Substitutions in a minibinder against a YdhG-like protein

The target is a YdhG-like domain-containing protein from Bacteroidota.

Target sequence: MRAIDSFYFDKEEPIKSCLLGLKAIIIDYNSDFESRWYYRLPCFMYKNQIFCYLWVDKKTQFPYIAIGKGIKINHPDLIQGKRTFTKLLMIDPNKDIPIEKIHNIFDMAIELYAEK

Starting binder sequence: SEADAIAELYRPALEKHAKKLAKQYDLSKEEQAHFEKVALEDMRDFAEYAIENGRVGDPNLEEAYLDFLDEQGDDYDDIEMRIVLNKAIREQQQ

Predicted structure:
């Protein structure tokens, strides 16, 4: 089994189902997004650049979407903490995935990849 | 410390790759300095792991770094930092 598949399927519920749902939402957002296991992280590439990736916060056990160019985006639900480039959207695995919020954040982020 | 001394060997490579990334993201000088500081701190943490696990001097230190990420990666979840450290390790071993 590929390492990226193990990331998704080795998680316990409800985390596993949440991560699989997030994967589907991200891939469906844009047909040019490509899933890639990159430096031990499940990344989603856009125009051969890192757009976002998924991970699980050790403390809360909440899945999150890390926005690759997050420092360029202001949104009240994005958390930077001590990070340099990324900001996180924390996802409660026991609630419905907030698809509209994710799309709104992605709409802001994808503009950063427009050619000048 | 021994971990600090080892991490310092990587400083030129870490700064080189951090500078490239800072230009790509149009970072301020202060933001670049912060990134370089964290990169060196993360390298020190990896060096401590390598010491504890008998991996110092490993001919494939890149694989040791990936093992470190597999074991402790939850605390090192910034992909740009992972890339910079990996490149610095690879460059220093060539």
């Amino acid at each position: 089994m590929r390492a990226i598949d193990s990331f998704y399927f080795d998680k316990e519920e409800p985390i596993k189902s949440c991560l699989l749902g997030l994967k589907a939402i991200i891939i469906d957002y844009n047909s040019d997004f490509e899933s890639r296991w990159y430096y031990r992280l499940p990344c989603f590439m856009y125009k051969n650049q890192i757009f976002c990736y998924l991970w699980v916060d050790k403390k809360t056990q909440f899945p999150y979407i890390a926005i690759g160019k997050g420092i360029k985006i202001n949104h009240p639900d994005l958390i930077q903490g001590k990070r340099t480039f990324t900001k996180l959207l924390m996802i409660d695995p026991n609630k419905d995935i907030p698809i509209e919020k994710i799309h709104n954040i992605f709409d802001m982020a994808i503009e950063l990849y427009a050619e000048k | 410390s021994e971990a600090d001394a080892i991490a310092e060997l990587y400083r030129p490579a870490l700064e080189k790759h951090a500078k490239k990334l800072a230009k790509q993201y149009d970072l301020s000088k202060e933001e670049q300095a912060h990134f370089e500081k964290v990169a060196l701190e993360d390298m020190r943490d990896f060096a401590e792991y390598a010491i504890e696990n008998g991996r110092v001097g490993d001919p494939n230190l890149e694989e040791a770094y990936l093992d470190f990420l597999d074991e402790q990666g939850d605390d090192y979840d910034d992909i740009e930092m992972r890339i910079v450290l990996n490149k610095a390790i690879r460059e220093q071993q060539q």

Nothing here is measured in the laboratory; all structures and binding outcomes are computed predictions.

Q: With the starting binder as the template, what does Leu21→Tyr + Met81→Ala do?

A: Predicted affinity falls, so the template stays. Binder Leu21, in helix 1, rests against target Phe85, whereas the larger Tyr21 meets target Tyr38. In helix 4, position 81 goes from grazing target Thr84 to packing and backbone hydrogen bonding with target Tyr39. The binder docks differently, and neither substitution can be blamed alone.

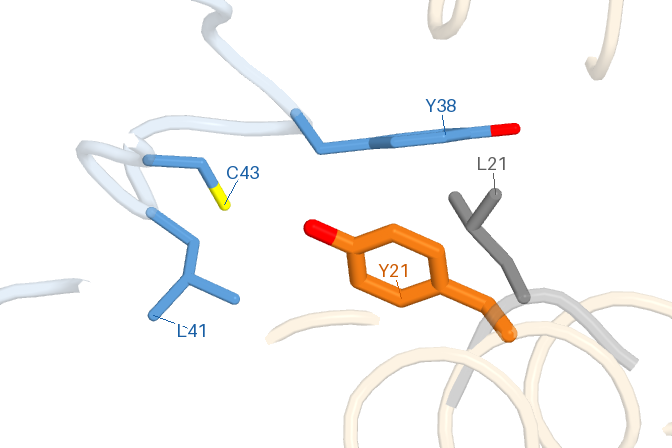
Leu21→Tyr is shown with the old binder overlaid on the new pose, the old side chain gray, the new one orange, and target Tyr38, Leu41 and Cys43 blue. Here and below, any dashes link polar atoms that lie close in one sampled model; the text goes by what most predictions agree on, which may be fewer bonds.

Q: How does Leu69→Trp + Asp70→Gln, in helix 3, compare with the template?

A: It ranks about the same and is not kept. Binder Gln70 replaces a salt bridge to target Arg40 with a hydrogen bond, while Trp69 loses the leucine's faint contact with target Tyr39. Binder Glu63 and Asp67 now pair with Arg40, which suggests that neighboring acids can cover for the missing charge.

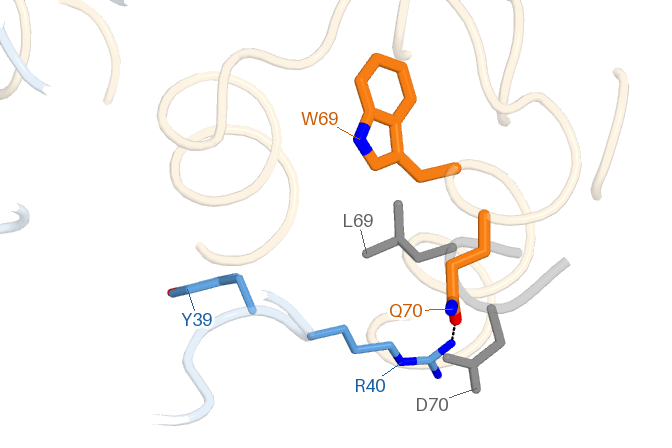
Asp70→Gln + Leu69→Trp appears with target Tyr39 and Arg40.

Q: What follows from Ile79→Leu + Asn86→Ser in helix 4?

A: The candidate is predicted to bind more tightly and becomes the template. Binder Leu79 retains the isoleucine's contacts with target Tyr38, Leu41, Ile50 and Tyr53, including a backbone hydrogen bond to Tyr53, and adds target Tyr39. Binder Ser86 lies against Tyr39 as the asparagine does. Leucine's branching may suit this hydrophobic patch better, though its effect is not isolated.

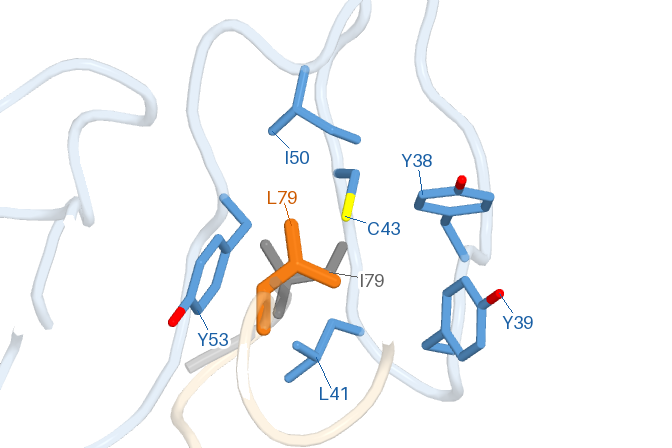
Ile79→Leu is drawn among target Tyr38, Tyr39, Leu41, Cys43, Ile50 and Tyr53.

Q: Where does Val56→Leu + Leu69→Ala rank?

A: It ranks better, and both substitutions carry forward. Binder loop position 56 has no lasting target contact before or after, and Ala69 gives up a light touch on target Tyr39. Elsewhere, binder Glu63 and Asp67 gain salt bridges to target Arg40 and binder Arg90 hydrogen bonds to Tyr39, while some packing is lost. The benefit may be indirect, since the substituted residues' own contacts do not explain it.

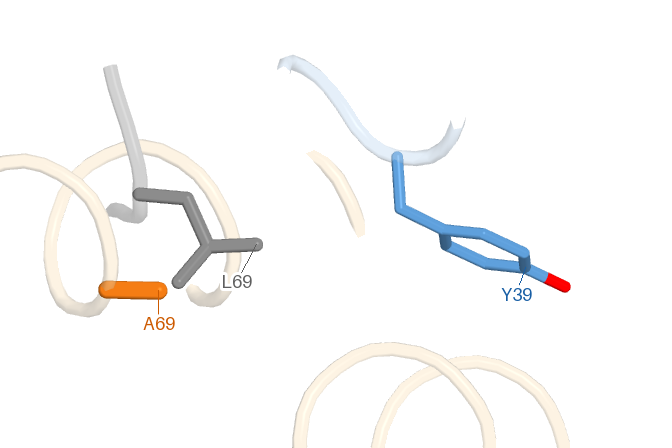
Leu69→Ala is shown beside target Tyr39.

Q: What is the effect of His34→Asn + Leu79→Tyr?

A: Predicted affinity is essentially unchanged, and the template stands. In helix 2, binder Asn34 turns a glancing contact with target Thr84 into a hydrogen bond. Binder Tyr79 stays in the hydrophobic patch and reaches target Cys43, but loses target Tyr39 and the backbone bond to target Tyr53, which binder Asp78 now makes. The patch apparently has room for a ring.

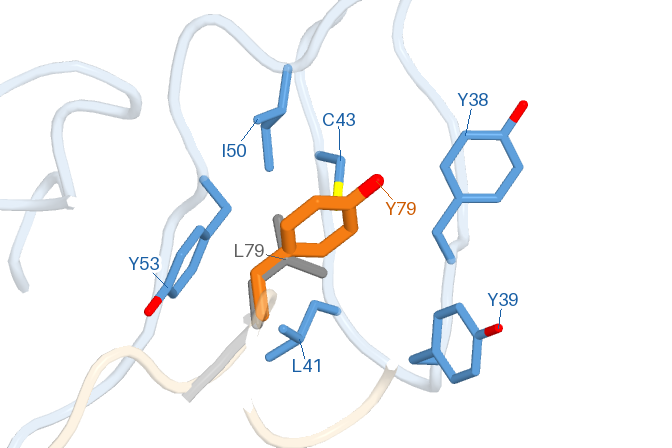
Leu79→Tyr is drawn among target Tyr38, Tyr39, Leu41, Cys43, Ile50 and Tyr53.

Q: How does Asp78→Leu + Glu80→Leu fare?

A: It ranks far worse and is dropped. In the template, these acids sit early in helix 4, with Asp78 brushing target Tyr53 and Arg83, and Glu80 lying against target Phe85. The candidate cannot be placed reliably, so its contacts are unknown. One or both positions may need a polar or charged group that leucine lacks.

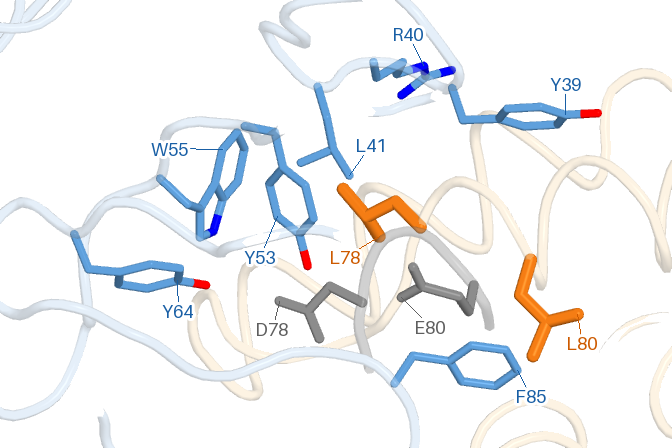
Asp78→Leu + Glu80→Leu is overlaid on the template's pose near target residues including Tyr53, Trp55 and Phe85.

Q: What happens with the loop substitutions Gln72→Trp + Tyr76→Asn?

A: Predicted affinity rises, making this the template. Binder position 72 has no consistent target contact either way, and Asn76 only skims target Lys82 and Arg83, where the tyrosine skims Lys82. Their neighbors gain hydrogen bonds: binder Asp75 to target Lys82, backbone to backbone; binder Asp77 to target Thr86; and the backbone of binder Asp78 to target Tyr53. The loop plausibly settles into a better-fitting shape.

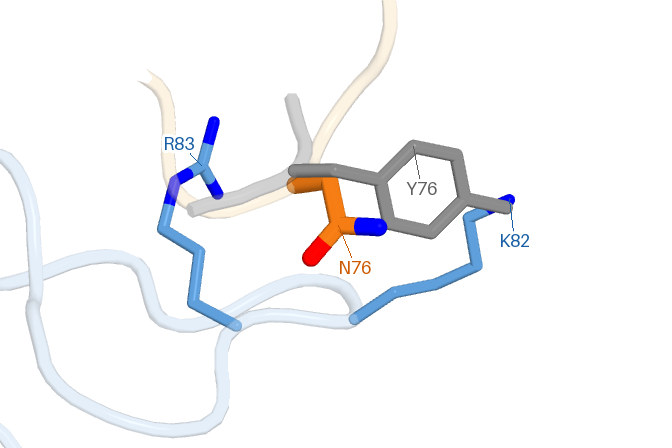
Tyr76→Asn appears with target Lys82 and Arg83.

Q: How does the binder respond to Asp77→Ser + Arg82→Asn?

A: It is predicted to bind far more weakly, so the template is retained. Binder Asp77 hydrogen bonds to the backbone of target Thr84, Phe85 and Thr86, a role well suited to a carboxylate. Binder Arg82 bonds to the backbone of target Tyr39 and lies along that residue and target Leu41. In the candidate's different pose, Ser77 merely grazes target Trp37 and Asn82 has no stable partner. The shorter, neutral side chains probably cannot replace these anchors.

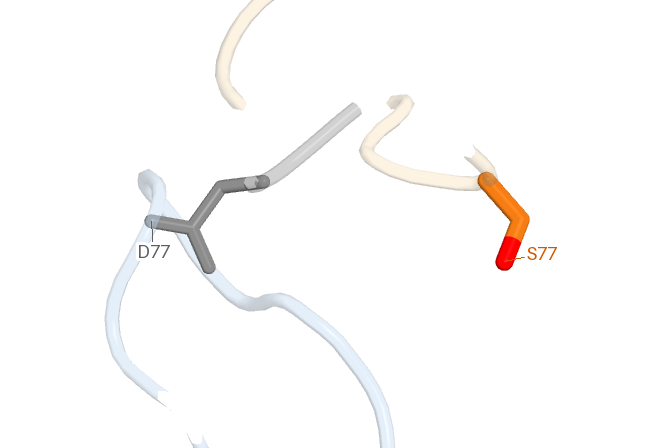
Asp77→Ser is shown with the old binder overlaid on the new pose and no target residue near enough to draw.

Q: What does Phe35→Leu + Glu80→Phe do?

A: Predicted affinity falls sharply, and the pair is discarded. Binder Phe35, in helix 2, covers target Thr84 and Phe85, while binder Glu80 touches Phe85 and hydrogen bonds to target Tyr53. No reliable pose emerges for the candidate. Leucine offers less surface and phenylalanine cannot make glutamate's hydrogen bond, so either change could contribute.

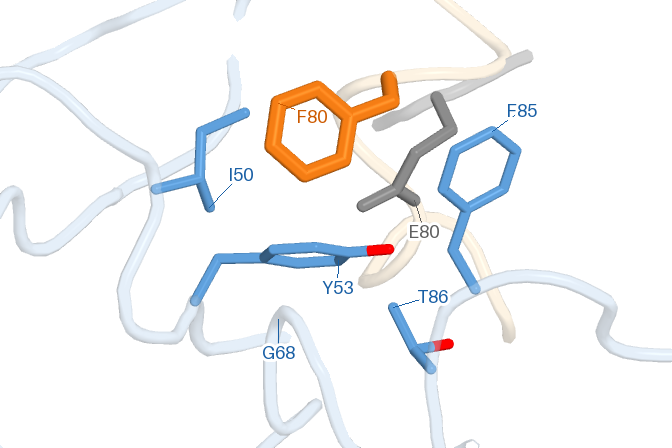
Glu80→Phe is overlaid on the template's pose with target Ile50, Tyr53, Gly68, Phe85 and Thr86.

Q: How does Glu31→Asn + Arg90→Asn compare?

A: The ranking holds roughly level, and the template stays. Binder Asn31, in helix 2, settles against target Thr84, which the glutamate only brushes, while Asn90 in helix 4 loses the hydrogen bond to target Tyr39. Binder Tyr25 also gains contacts. Either the changes offset each other or both positions matter little.

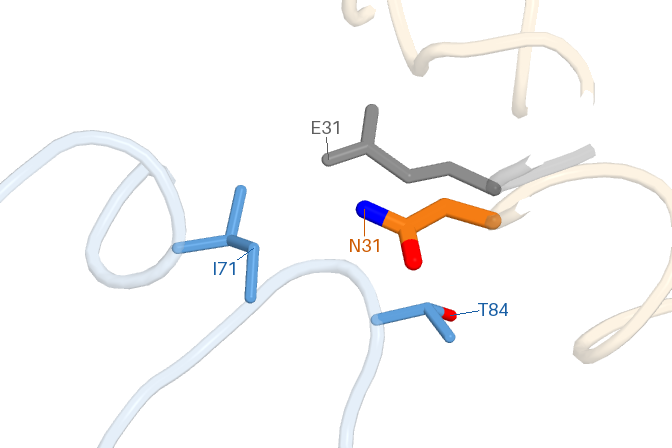
Glu31→Asn is shown with target Ile71 and Thr84.

Q: What comes of Tyr25→Phe + Asp78→Glu?

A: This candidate ranks much worse and is set aside. Binder Tyr25, in helix 1, hydrogen bonds to the backbone of target Ile50 and contacts target Lys69 and Phe85; binder Asp78 fits against target Leu41 and Tyr53. The candidate docks differently, with Phe25 on target Tyr38, Tyr39 and Ile50, and Glu78 touching target Trp37 and pairing with target Arg40. Even conservative changes, a lost hydroxyl and an added methylene, can apparently upset a close fit.

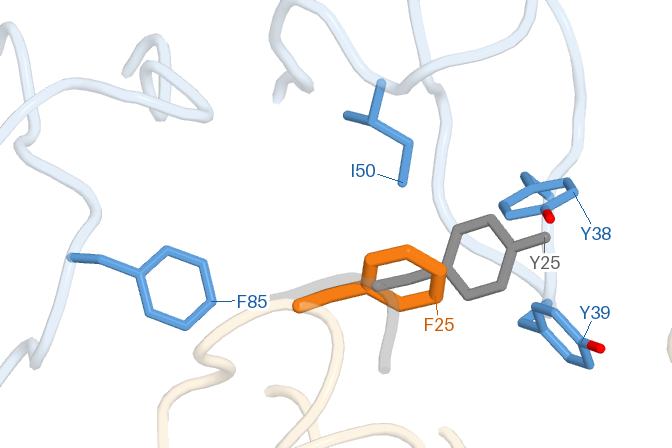
Tyr25→Phe is shown with the old binder overlaid on the new pose near target Tyr38, Tyr39, Ile50 and Phe85.

Q: What is the result of Arg82→His + Lys87→Arg in helix 4?

A: Much weaker binding is predicted, and neither is kept. Binder His82 scarcely reaches target Tyr39 and Leu41, losing the arginine's packing and its bond to the target backbone. Binder position 87 remains marginal. The pose shifts, and binder Asp75 releases target Lys82. Losing Arg82 is the likelier cause, consistent with the Asn82 candidate.

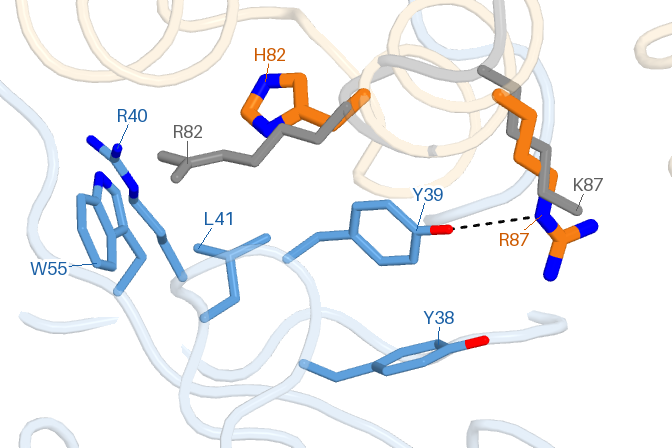
Arg82→His + Lys87→Arg appears with target Tyr38, Tyr39, Arg40, Leu41 and Trp55.

Q: Where does Glu31→His + Ser86→Ile leave the design?

A: Predicted affinity stays about the same, as does the choice of template. Binder His31 makes fuller contact with target Ile71, and Ile86 rests on target Tyr39 just as serine does. Together with the earlier variants, this suggests that both positions accept varied side chains.

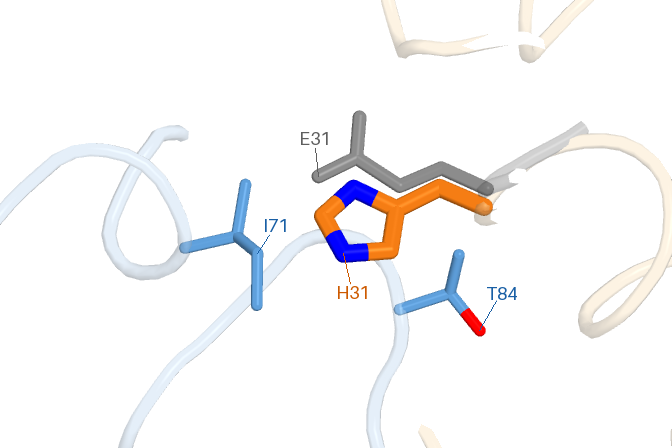
Glu31→His is drawn beside target Ile71 and Thr84.

Q: How does Leu66→Pro + Asp78→Glu fare?

A: It ranks far below the template and is dropped. Binder Leu66 normally leans on target Arg40, and binder Asp78 on target Leu41 and Tyr53, but the candidate's placement is too uncertain to assign contacts. Proline lacks a backbone NH and may disrupt helix 3, while Glu78 may again be too long.

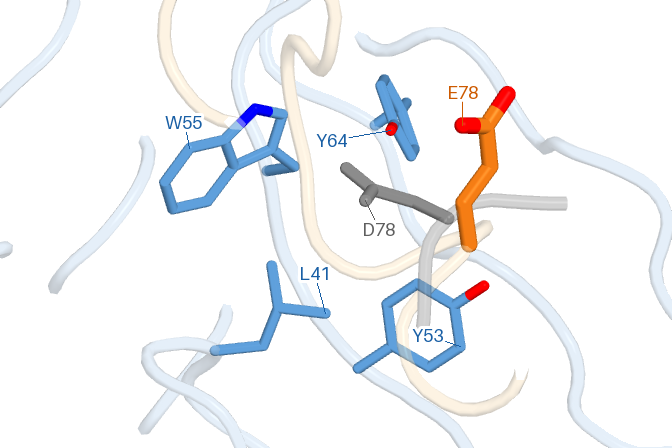
Asp78→Glu is overlaid on the template's pose with target Leu41, Tyr53, Trp55 and Tyr64.

Q: What happens with Leu66→Trp + Asp77→Leu?

A: Predicted affinity falls steeply, so the template remains. Binder Trp66 preserves the contact with target Arg40, but Leu77 only grazes target Tyr53 and Arg83, and the hydrogen bonds to target Thr84, Phe85 and Thr86 disappear. Leucine resembles aspartate in shape, so the missing carboxylate is the probable cause, as may also be true of Ser77.

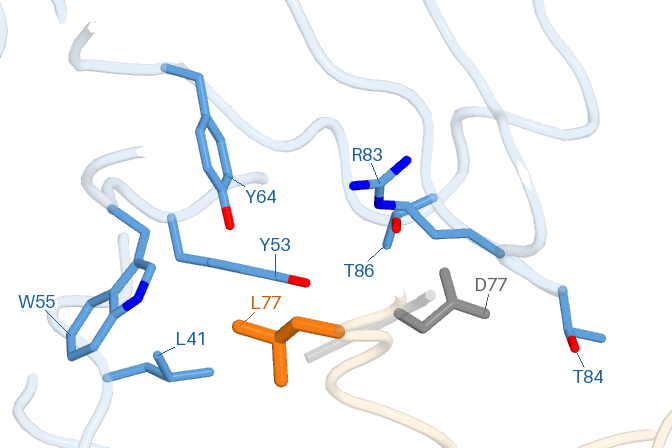
Asp77→Leu is shown with target residues including Tyr53, Arg83, Thr84 and Thr86.

Q: What does Leu66→Pro + Lys87→Tyr do?

A: The candidate is predicted to bind much more weakly and is not adopted. Its pose differs, and neither new residue holds a target contact, whereas binder Leu66 meets target Arg40 and binder Lys87 brushes target Tyr39. Both Pro66 candidates fare poorly, which points to a distorted helix 3 without proving it.

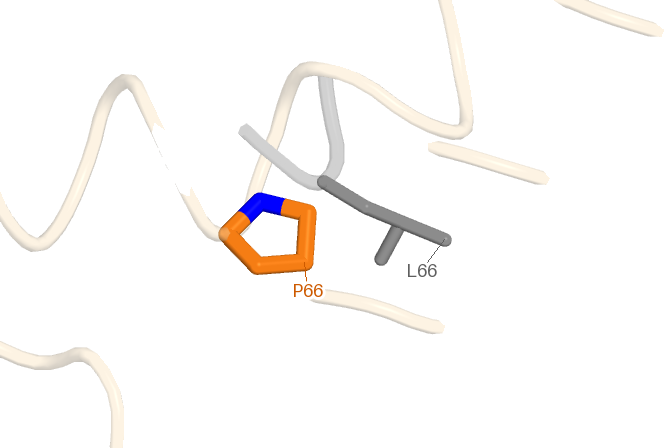
Leu66→Pro is shown with the old binder overlaid on the new pose and no target residue within drawing range.

The best design carries Val56→Leu + Leu69→Ala + Gln72→Trp + Tyr76→Asn + Ile79→Leu + Asn86→Ser. It ranks far better than the start, and its interface is predicted with confidence.

Final binder sequence: SEADAIAELYRPALEKHAKKLAKQYDLSKEEQAHFEKVALEDMRDFAEYAIENGRLGDPNLEEAYLDFADEWGDDNDDLEMRIVLSKAIREQQQ

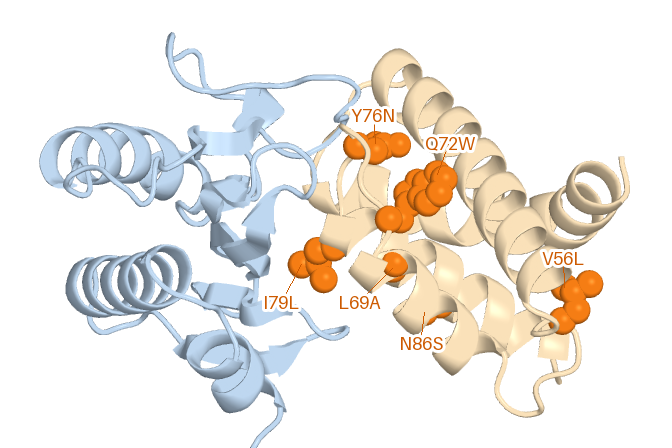
The final complex has the target in pale blue, the binder in pale orange, and side chains that differ from the start as orange spheres.

The predictions favor a binder that covers two hydrophobic areas. Position 79 needs a sizable side chain such as leucine for the patch around target Tyr38, Leu41, Ile50 and Tyr53, while binder Leu21, Tyr25, Leu27 and Phe35 gather around target Phe85. The favored polar anchors are binder Asp77 for the target backbone from Thr84 to Thr86, binder Arg82 for the backbone of target Tyr39, and binder Asp78 and Glu80 beside target Tyr53, with helix 3 acids facing target Arg40.

Binder positions 31 and 86 appear to leave room for variation. Although paired substitutions leave individual effects uncertain, the predictions argue against proline at 66, removing the acids at 77, 78 and 80, lengthening Asp78, shortening Arg82, or disturbing the cluster around target Phe85.